# Reading Mutations at a Nanobody Interface: A Chloroflexota Thioesterase

The target is a thioesterase from a Chloroflexota bacterium.

Target sequence: MAKPLDPGMSVEETIETRPGMGVKHVGPVEMLSTPSMIGMMEGVCLKVLQQSLEGSITSVGYHVDVKHLAPHPVGKPVRVKSTFVNSDGRRYTFQVQAYSGEVKIGEGTHTRVAVDPSKFRQRPPGS

Starting nanobody, the first parent sequence, numbered straight along the chain: QVQLQESGGGLVQPGGSLRLSCIASGRTSGIIVYGWFRQVPGKERTFVSGILVENDRTYYVNSVKGRFTISRDRAKNTVYLQMNSLKPEDTAVYYCAAKDIEEEKDYWGQGTQVTVSS

Computed backbone of the complex, before any changes:
Amino acid sequence: MAKPLDPGMSVEETIETRPGMGVKHVGPVEMLSTPSMIGMMEGVCLKVLQQSLEGSITSVGYHVDVKHLAPHPVGKPVRVKSTFVNSDGRRYTFQVQAYSGEVKIGEGTHTRVAVDPSKFRQRPPGS
Amino acid sequence: QVQLQESGGGLVQPGGSLRLSCIASGRTSGIIVYGWFRQVPGKERTFVSGILVENDRTYYVNSVKGRFTISRDRAKNTVYLQMNSLKPEDTAVYYCAAKDIEEEKDYWGQGTQVTVSS
């Protein structure tokens, strides 16, 4: 690991939203979709985890448990906060929140699995 | 459960080429990495090449870069190792391996012998 993650360490990112990231109901304003909000949350978690991974190690998404609490108009920025909770060395769990201005629009957890494509568990000798 | 079966090994002269195949069967939907390893008698298996399932990003040990190419045929659930410019030092049993997102253990094939000799 290049940089260890300490529980409670957090990163916040302001992310622009663009047409296509939302849905339109009966109104003219495109509202941020749940999948797009979740994608932003995952992206911030990936960035946080990436700073502590070295060499060929990467991560893949494993689990998402997120509530979409309020609407957000596409075209305005979203603030996304990711807080590292814990890890068993393989699975890395984050708390995530998203904000439209001062309004929390989503919250939950996300777990990523670290993987080194060059390292596999070998059988014991003579087994 | 995932089963891996290698083929394509054999005897070849230095400078020659071989293509190894690894057919994956069973529950392959959770596999996130396929790899090739090799083993000479009396030593542990060592990494040769790997490929990520999600984006086909490839990885190689330095001694095979430029000579070996890992690839996949998703339709056939098959992983290949194209080995060019073979050297006597490449002589080994080659193993296909797979890593699952849920499981801590990894899957291995039975191996295929590659012998590079005059």

Every structure and outcome below is computed, not measured in a binding experiment.

## 1. Methionine in place of Tyr59

Tyr59, in CDR2, packs on the target's Ser56 and Pro117. Methionine in place of Tyr59 leaves the binder's predicted hold on the target as it was, versus the parent sequence, which stays unchanged. Met59 still covers Ser56 and Pro117 and adds Ser118. Both side chains are large and mostly apolar, which probably explains the even result.

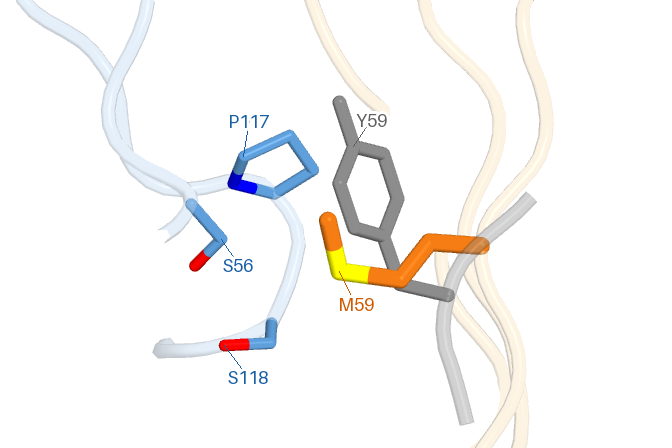
Methionine in place of Tyr59, with the old side chain gray, the new one orange and target residues Ser56, Pro117 and Ser118 blue. Here and below, any dashes link polar atoms that lie close in one sampled model; only those that persist from model to model count as bonds in the text.

## 2. Asparagine in place of Tyr59, tyrosine in place of Ile101

Tyr59 packs on target Ser56 and Pro117. Ile101, in CDR3, packs on target Tyr62 and Val113, and its backbone hydrogen-bonds to Arg90. When you put both mutations into the binder, predicted affinity for the target falls sharply, so neither is kept. Tyr101 holds all of Ile101's contacts and adds a hydrogen bond to the backbone of Gly61, but Asn59 only grazes Pro117, and binder Glu102 loses Tyr62. Small, polar asparagine probably covers proline poorly, though the pair hides each mutation's share.

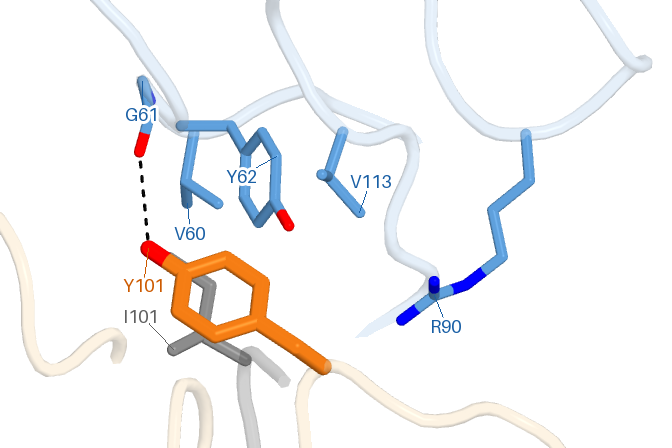
Tyrosine in place of Ile101, near target residues Val60, Gly61, Tyr62, Arg90 and Val113.

## 3. Tyrosine in place of Leu52, aspartate in place of Tyr59

Leu52, in CDR2, packs on target Thr58; Tyr59 packs on Ser56 and Pro117. If both mutations are made, the binder is predicted to bind the target far worse, and the parent sequence stands. Neither new side chain is placed reliably in the model, so the contacts cannot explain the drop or divide the blame.

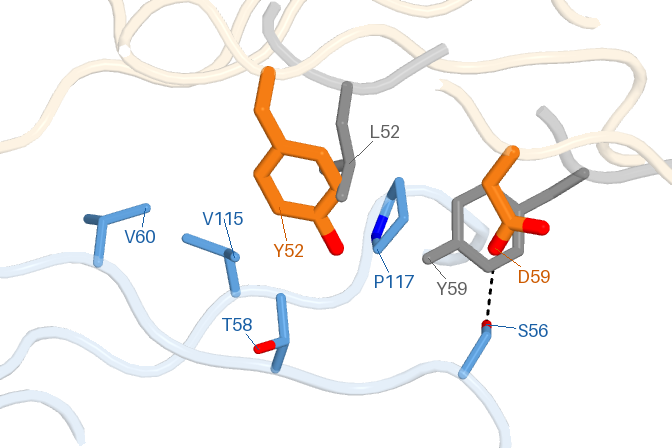
Tyrosine in place of Leu52 and aspartate in place of Tyr59, near target residues Ser56, Thr58, Val60, Val115 and Pro117.

## 4. Glutamine in place of Leu52

Here Leu52, which packs on target Thr58, changes alone. The glutamine variant is predicted to lose affinity for the target, and the mutation is dropped. Gln52 makes only faint contact with Thr58, Ser59 and Val60. Its polar side chain is probably less suited to packing here than leucine's greasy one.

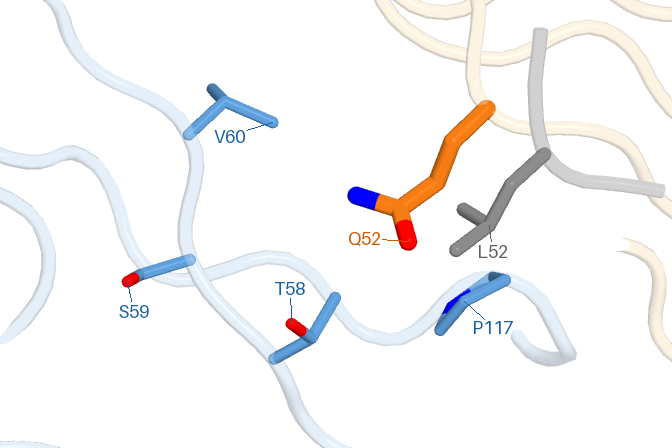
Glutamine in place of Leu52, near target residues Thr58, Ser59, Val60 and Pro117.

## 5. Arginine in place of Asn55, leucine in place of Ala98

Asn55, in CDR2, has no steady contact with the target, and Ala98, in CDR3, only brushes target Phe120. The two mutations together leave the binder's predicted hold on the target tighter than the parent sequence's, so both are carried forward. Arg55 now hydrogen-bonds to the backbone of Gly39, while Leu98 still only brushes Phe120. Arginine's long, polar reach may help, but the mutations are never tested apart.

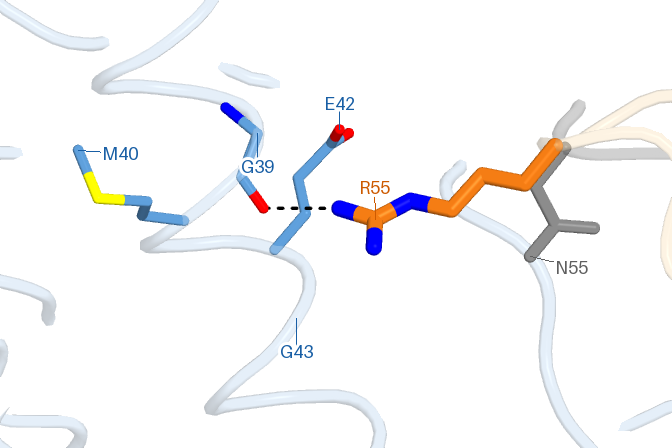
Arginine in place of Asn55, with the old binder laid onto the new pose, near target residues Gly39, Met40, Glu42 and Gly43.

## 6. Tryptophan in place of Ile101

Ile101 packs on target Tyr62 and Val113, with its backbone hydrogen-bonded to Arg90. When you put tryptophan here, predicted affinity for the target holds, and the parent sequence is kept. Trp101 keeps Tyr62 and the backbone bond but gives up Val113, while binder Tyr59 gains packing on Thr58. A large aromatic side chain can evidently still cover Tyr62, which may balance the loss.

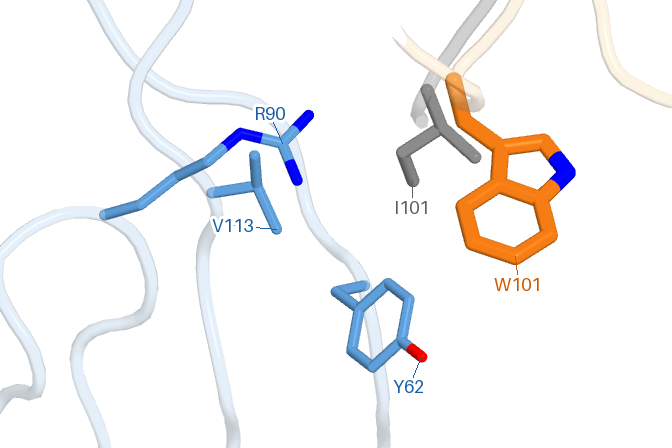
Tryptophan in place of Ile101, near target residues Tyr62, Arg90 and Val113.

## 7. Methionine in place of Gly35, serine in place of Arg55

Gly35, in CDR1, barely reaches target Phe120; Arg55 hydrogen-bonds to the backbone of Gly39. If both mutations are made, the binder is predicted to bind the target worse, and neither is kept. Met35 packs on Pro117 and Phe120, but Ser55 touches nothing steadily. The whole pose shifts, and binder Val33 trades Pro117 and Phe120 for Val115. Serine is probably too short to replace arginine, though the shift may matter as much.

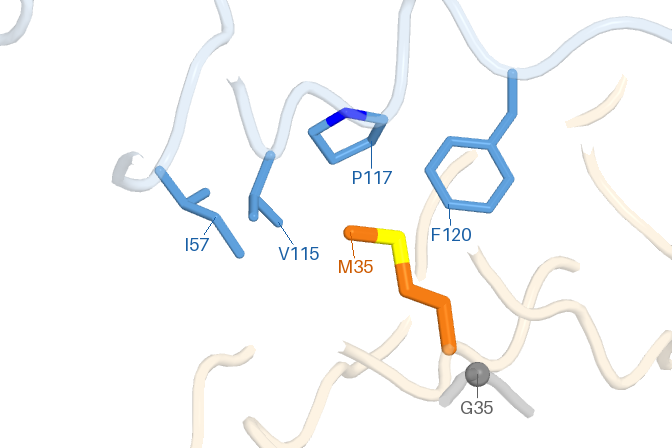
Methionine in place of Gly35, near target residues Ile57, Val115, Pro117 and Phe120.

## 8. Isoleucine in place of Leu52, phenylalanine in place of Lys105

Leu52 now packs on target Val60 and Pro117, while Lys105, in CDR3, has no steady contact. The double variant is predicted to gain affinity for the target, and both mutations join the parent sequence. Ile52 keeps Pro117 but not Val60. Phe105 packs on Arg123 and Pro124, and binder Asp106 gains a backbone-to-backbone hydrogen bond with Arg121. The new aromatic surface against proline is a likely contributor, but the pair is not separated.

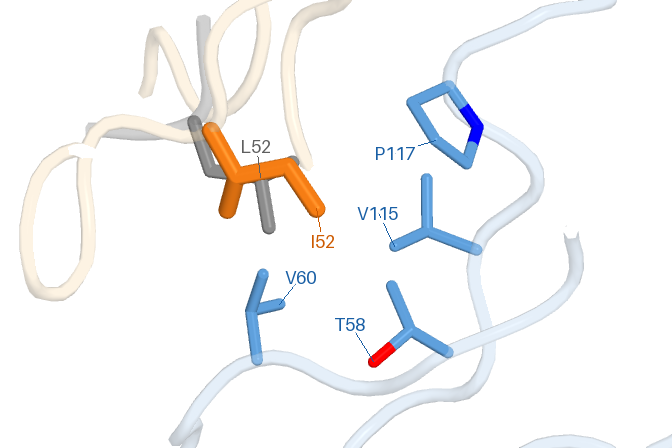
Isoleucine in place of Leu52, near target residues Thr58, Val60, Val115 and Pro117.

## 9. Alanine in place of Lys99, glutamate in place of Phe105

Lys99, in CDR3, packs on target Val115 and Phe120 and hydrogen-bonds to the backbone of Lys119. Phe105 packs on Arg123 and Pro124. The two mutations leave the binder's predicted hold on the target far looser, and the parent sequence stays. Ala99 keeps only Phe120, Glu105 merely grazes Arg121, and binder Glu104 loses its salt bridge with Arg121. Alanine is too short and apolar to do lysine's double job, a probable part of the loss.

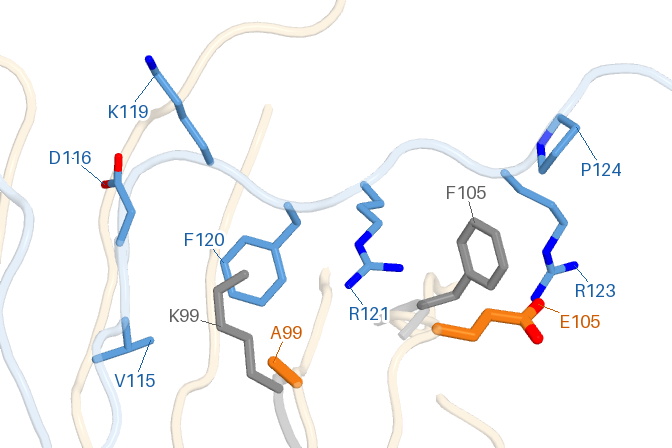
Alanine in place of Lys99 and glutamate in place of Phe105, near target residues Val115, Asp116, Lys119, Phe120, Arg121, Arg123 and Pro124.

## 10. Threonine in place of Glu54

Glu54, in CDR2, packs on target Val60, hydrogen-bonds to the backbone of Gly61 and forms a salt bridge with Arg112, despite lying near the like-charged Glu42. When you put threonine here, predicted affinity for the target falls, and Glu54 is retained. Thr54 scarcely meets Val60, and binder Arg55 loses its bond to Gly39. Uncharged threonine cannot form the salt bridge, a likely reason for the decline.

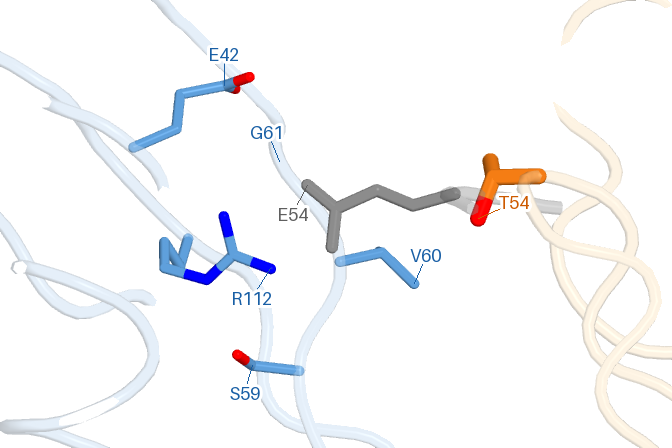
Threonine in place of Glu54, near target residues Glu42, Ser59, Val60, Gly61 and Arg112.

## 11. Aspartate in place of Glu54, glutamine in place of Phe105

Glu54 has the same contacts as before, and Phe105 packs on target Arg123 and Pro124. If both mutations are made, the binder is predicted to bind the target worse, and neither is carried forward. Asp54 only skims Val60, and Gln105 keeps Pro124 but not Arg123. Aspartate has glutamate's charge on a shorter side chain, so reach probably matters at 54; the glutamine may also contribute.

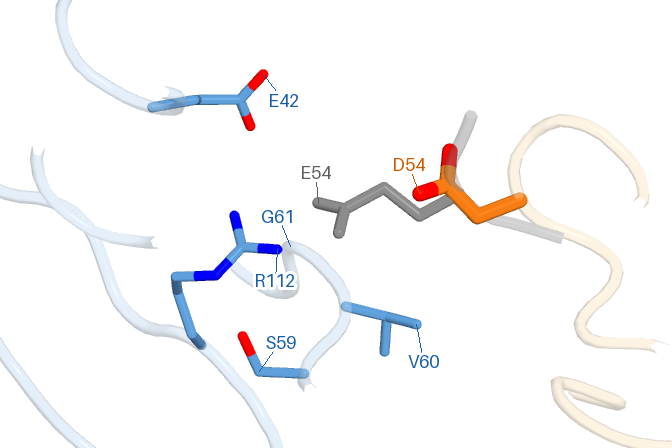
Aspartate in place of Glu54, near target residues Glu42, Ser59, Val60, Gly61 and Arg112.

## 12. Tyrosine in place of Phe105

Phe105 again packs on target Arg123 and Pro124. The tyrosine variant is predicted to keep the affinity of the parent sequence, which remains unchanged. Tyr105 holds both contacts and spreads onto Arg121 and Gln122. The shared aromatic ring probably accounts for the similarity; the extra contacts bring no predicted gain.

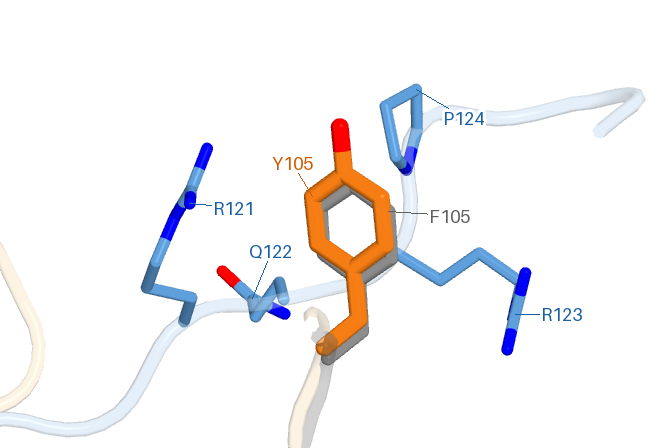
Tyrosine in place of Phe105, near target residues Arg121, Gln122, Arg123 and Pro124.

## 13. Tyrosine in place of Asp100

Asp100, in CDR3, has no steady contact with the target. Tyrosine in place of Asp100 leaves the binder's predicted hold on the target tighter, and it enters the parent sequence. Tyr100 touches nothing steadily either. Elsewhere, binder Glu102 gains a salt bridge with Arg91, Ile101 packs on Val113 and Arg45 packs on Gln122. Any benefit therefore looks indirect, and the contacts do not show how it arises.

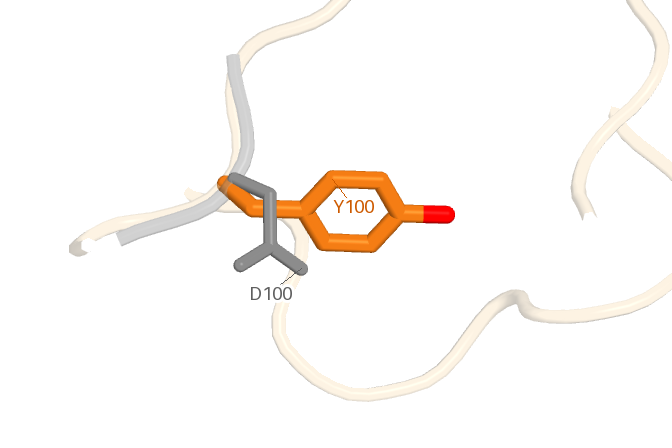
Tyrosine in place of Asp100, with no target residue close enough to be drawn.

## 14. Leucine in place of Glu54, tyrosine in place of Asp106

Glu54 still holds target Val60, Gly61 and Arg112. Asp106, in CDR3, packs on Phe120 and bonds to Arg121's backbone through both its side chain and its own backbone. When you put both mutations into the binder, predicted affinity for the target falls steeply, and the parent sequence stands. Leu54 makes no steady contact. Tyr106 keeps Phe120 and gains a hydrogen bond to the backbone of Pro117, but loses Arg121. Leucine cannot replace glutamate's charge, a probable share of a joint loss.

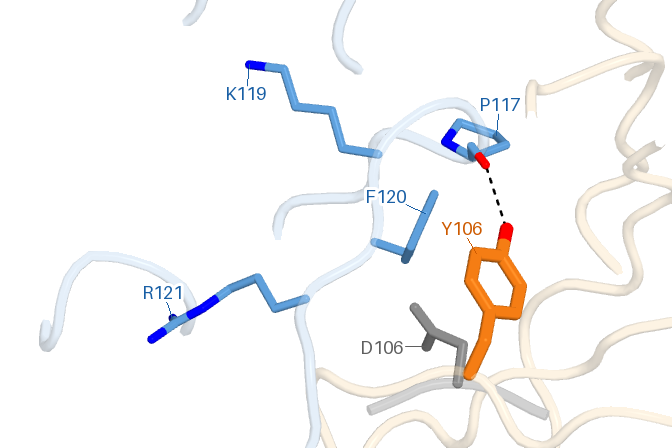
Tyrosine in place of Asp106, near target residues Pro117, Lys119, Phe120 and Arg121.

## 15. Leucine in place of Tyr34, aspartate in place of Tyr59

Tyr34, in CDR1, barely meets target Phe120, and Tyr59 packs on Pro117. If both mutations are made, the binder is predicted to bind the target worse, and both are rejected. Leu34 has no steady contact, Asp59 only brushes Ser56 and Pro117, and binder Trp108 loses its hydrogen bond to Arg121's backbone. A small, charged aspartate probably suits proline poorly, though leucine's part is unknown.

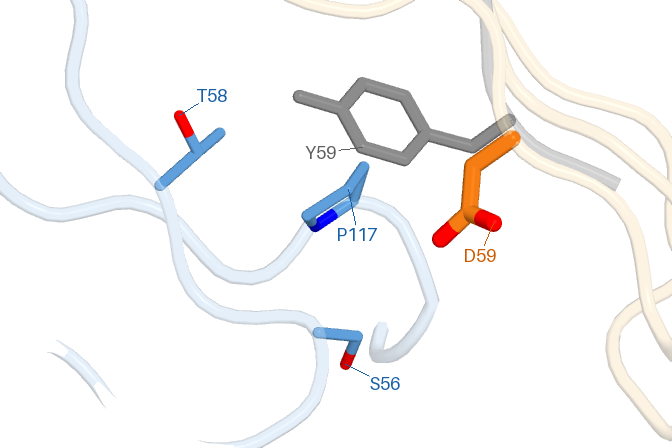
Aspartate in place of Tyr59, near target residues Ser56, Thr58 and Pro117.

## The final design

The best design carries Ile52, Arg55, Leu98, Tyr100 and Phe105, and is predicted to bind far better than the starting nanobody.

Final sequence: QVQLQESGGGLVQPGGSLRLSCIASGRTSGIIVYGWFRQVPGKERTFVSGIIVERDRTYYVNSVKGRFTISRDRAKNTVYLQMNSLKPEDTAVYYCALKYIEEEFDYWGQGTQVTVSS

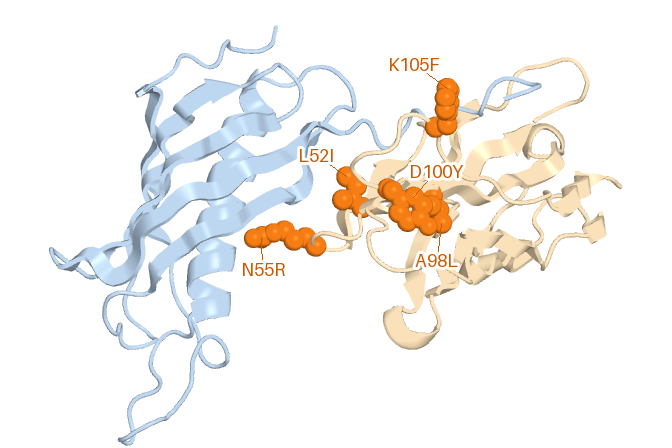
The whole final complex, with the target pale blue, the binder pale orange and the side chains that differ from the start as orange spheres.

## What this target wants from a binder

The predictions favor a binder that joins greasy packing to a few well-placed charges. At 54, keep glutamate: it meets target Val60, Gly61 and Arg112, and threonine alone is predicted to weaken binding, while aspartate and leucine fare badly in pairs. At 52, prefer leucine or isoleucine to glutamine. At 59, tyrosine or methionine suits Pro117; asparagine and aspartate appear only in losing pairs.

At 105, choose an aromatic, phenylalanine or tyrosine, against Arg123 and Pro124. At 101, isoleucine and tryptophan both cover Tyr62 and are predicted to be equivalent. Keep Lys99 and Asp106 for their bonds to the 119–121 stretch, with some doubt, since each was changed only alongside another residue. Arg55 looks useful on similarly shared evidence. Tyr100 is favored on its own, without a contact that explains why.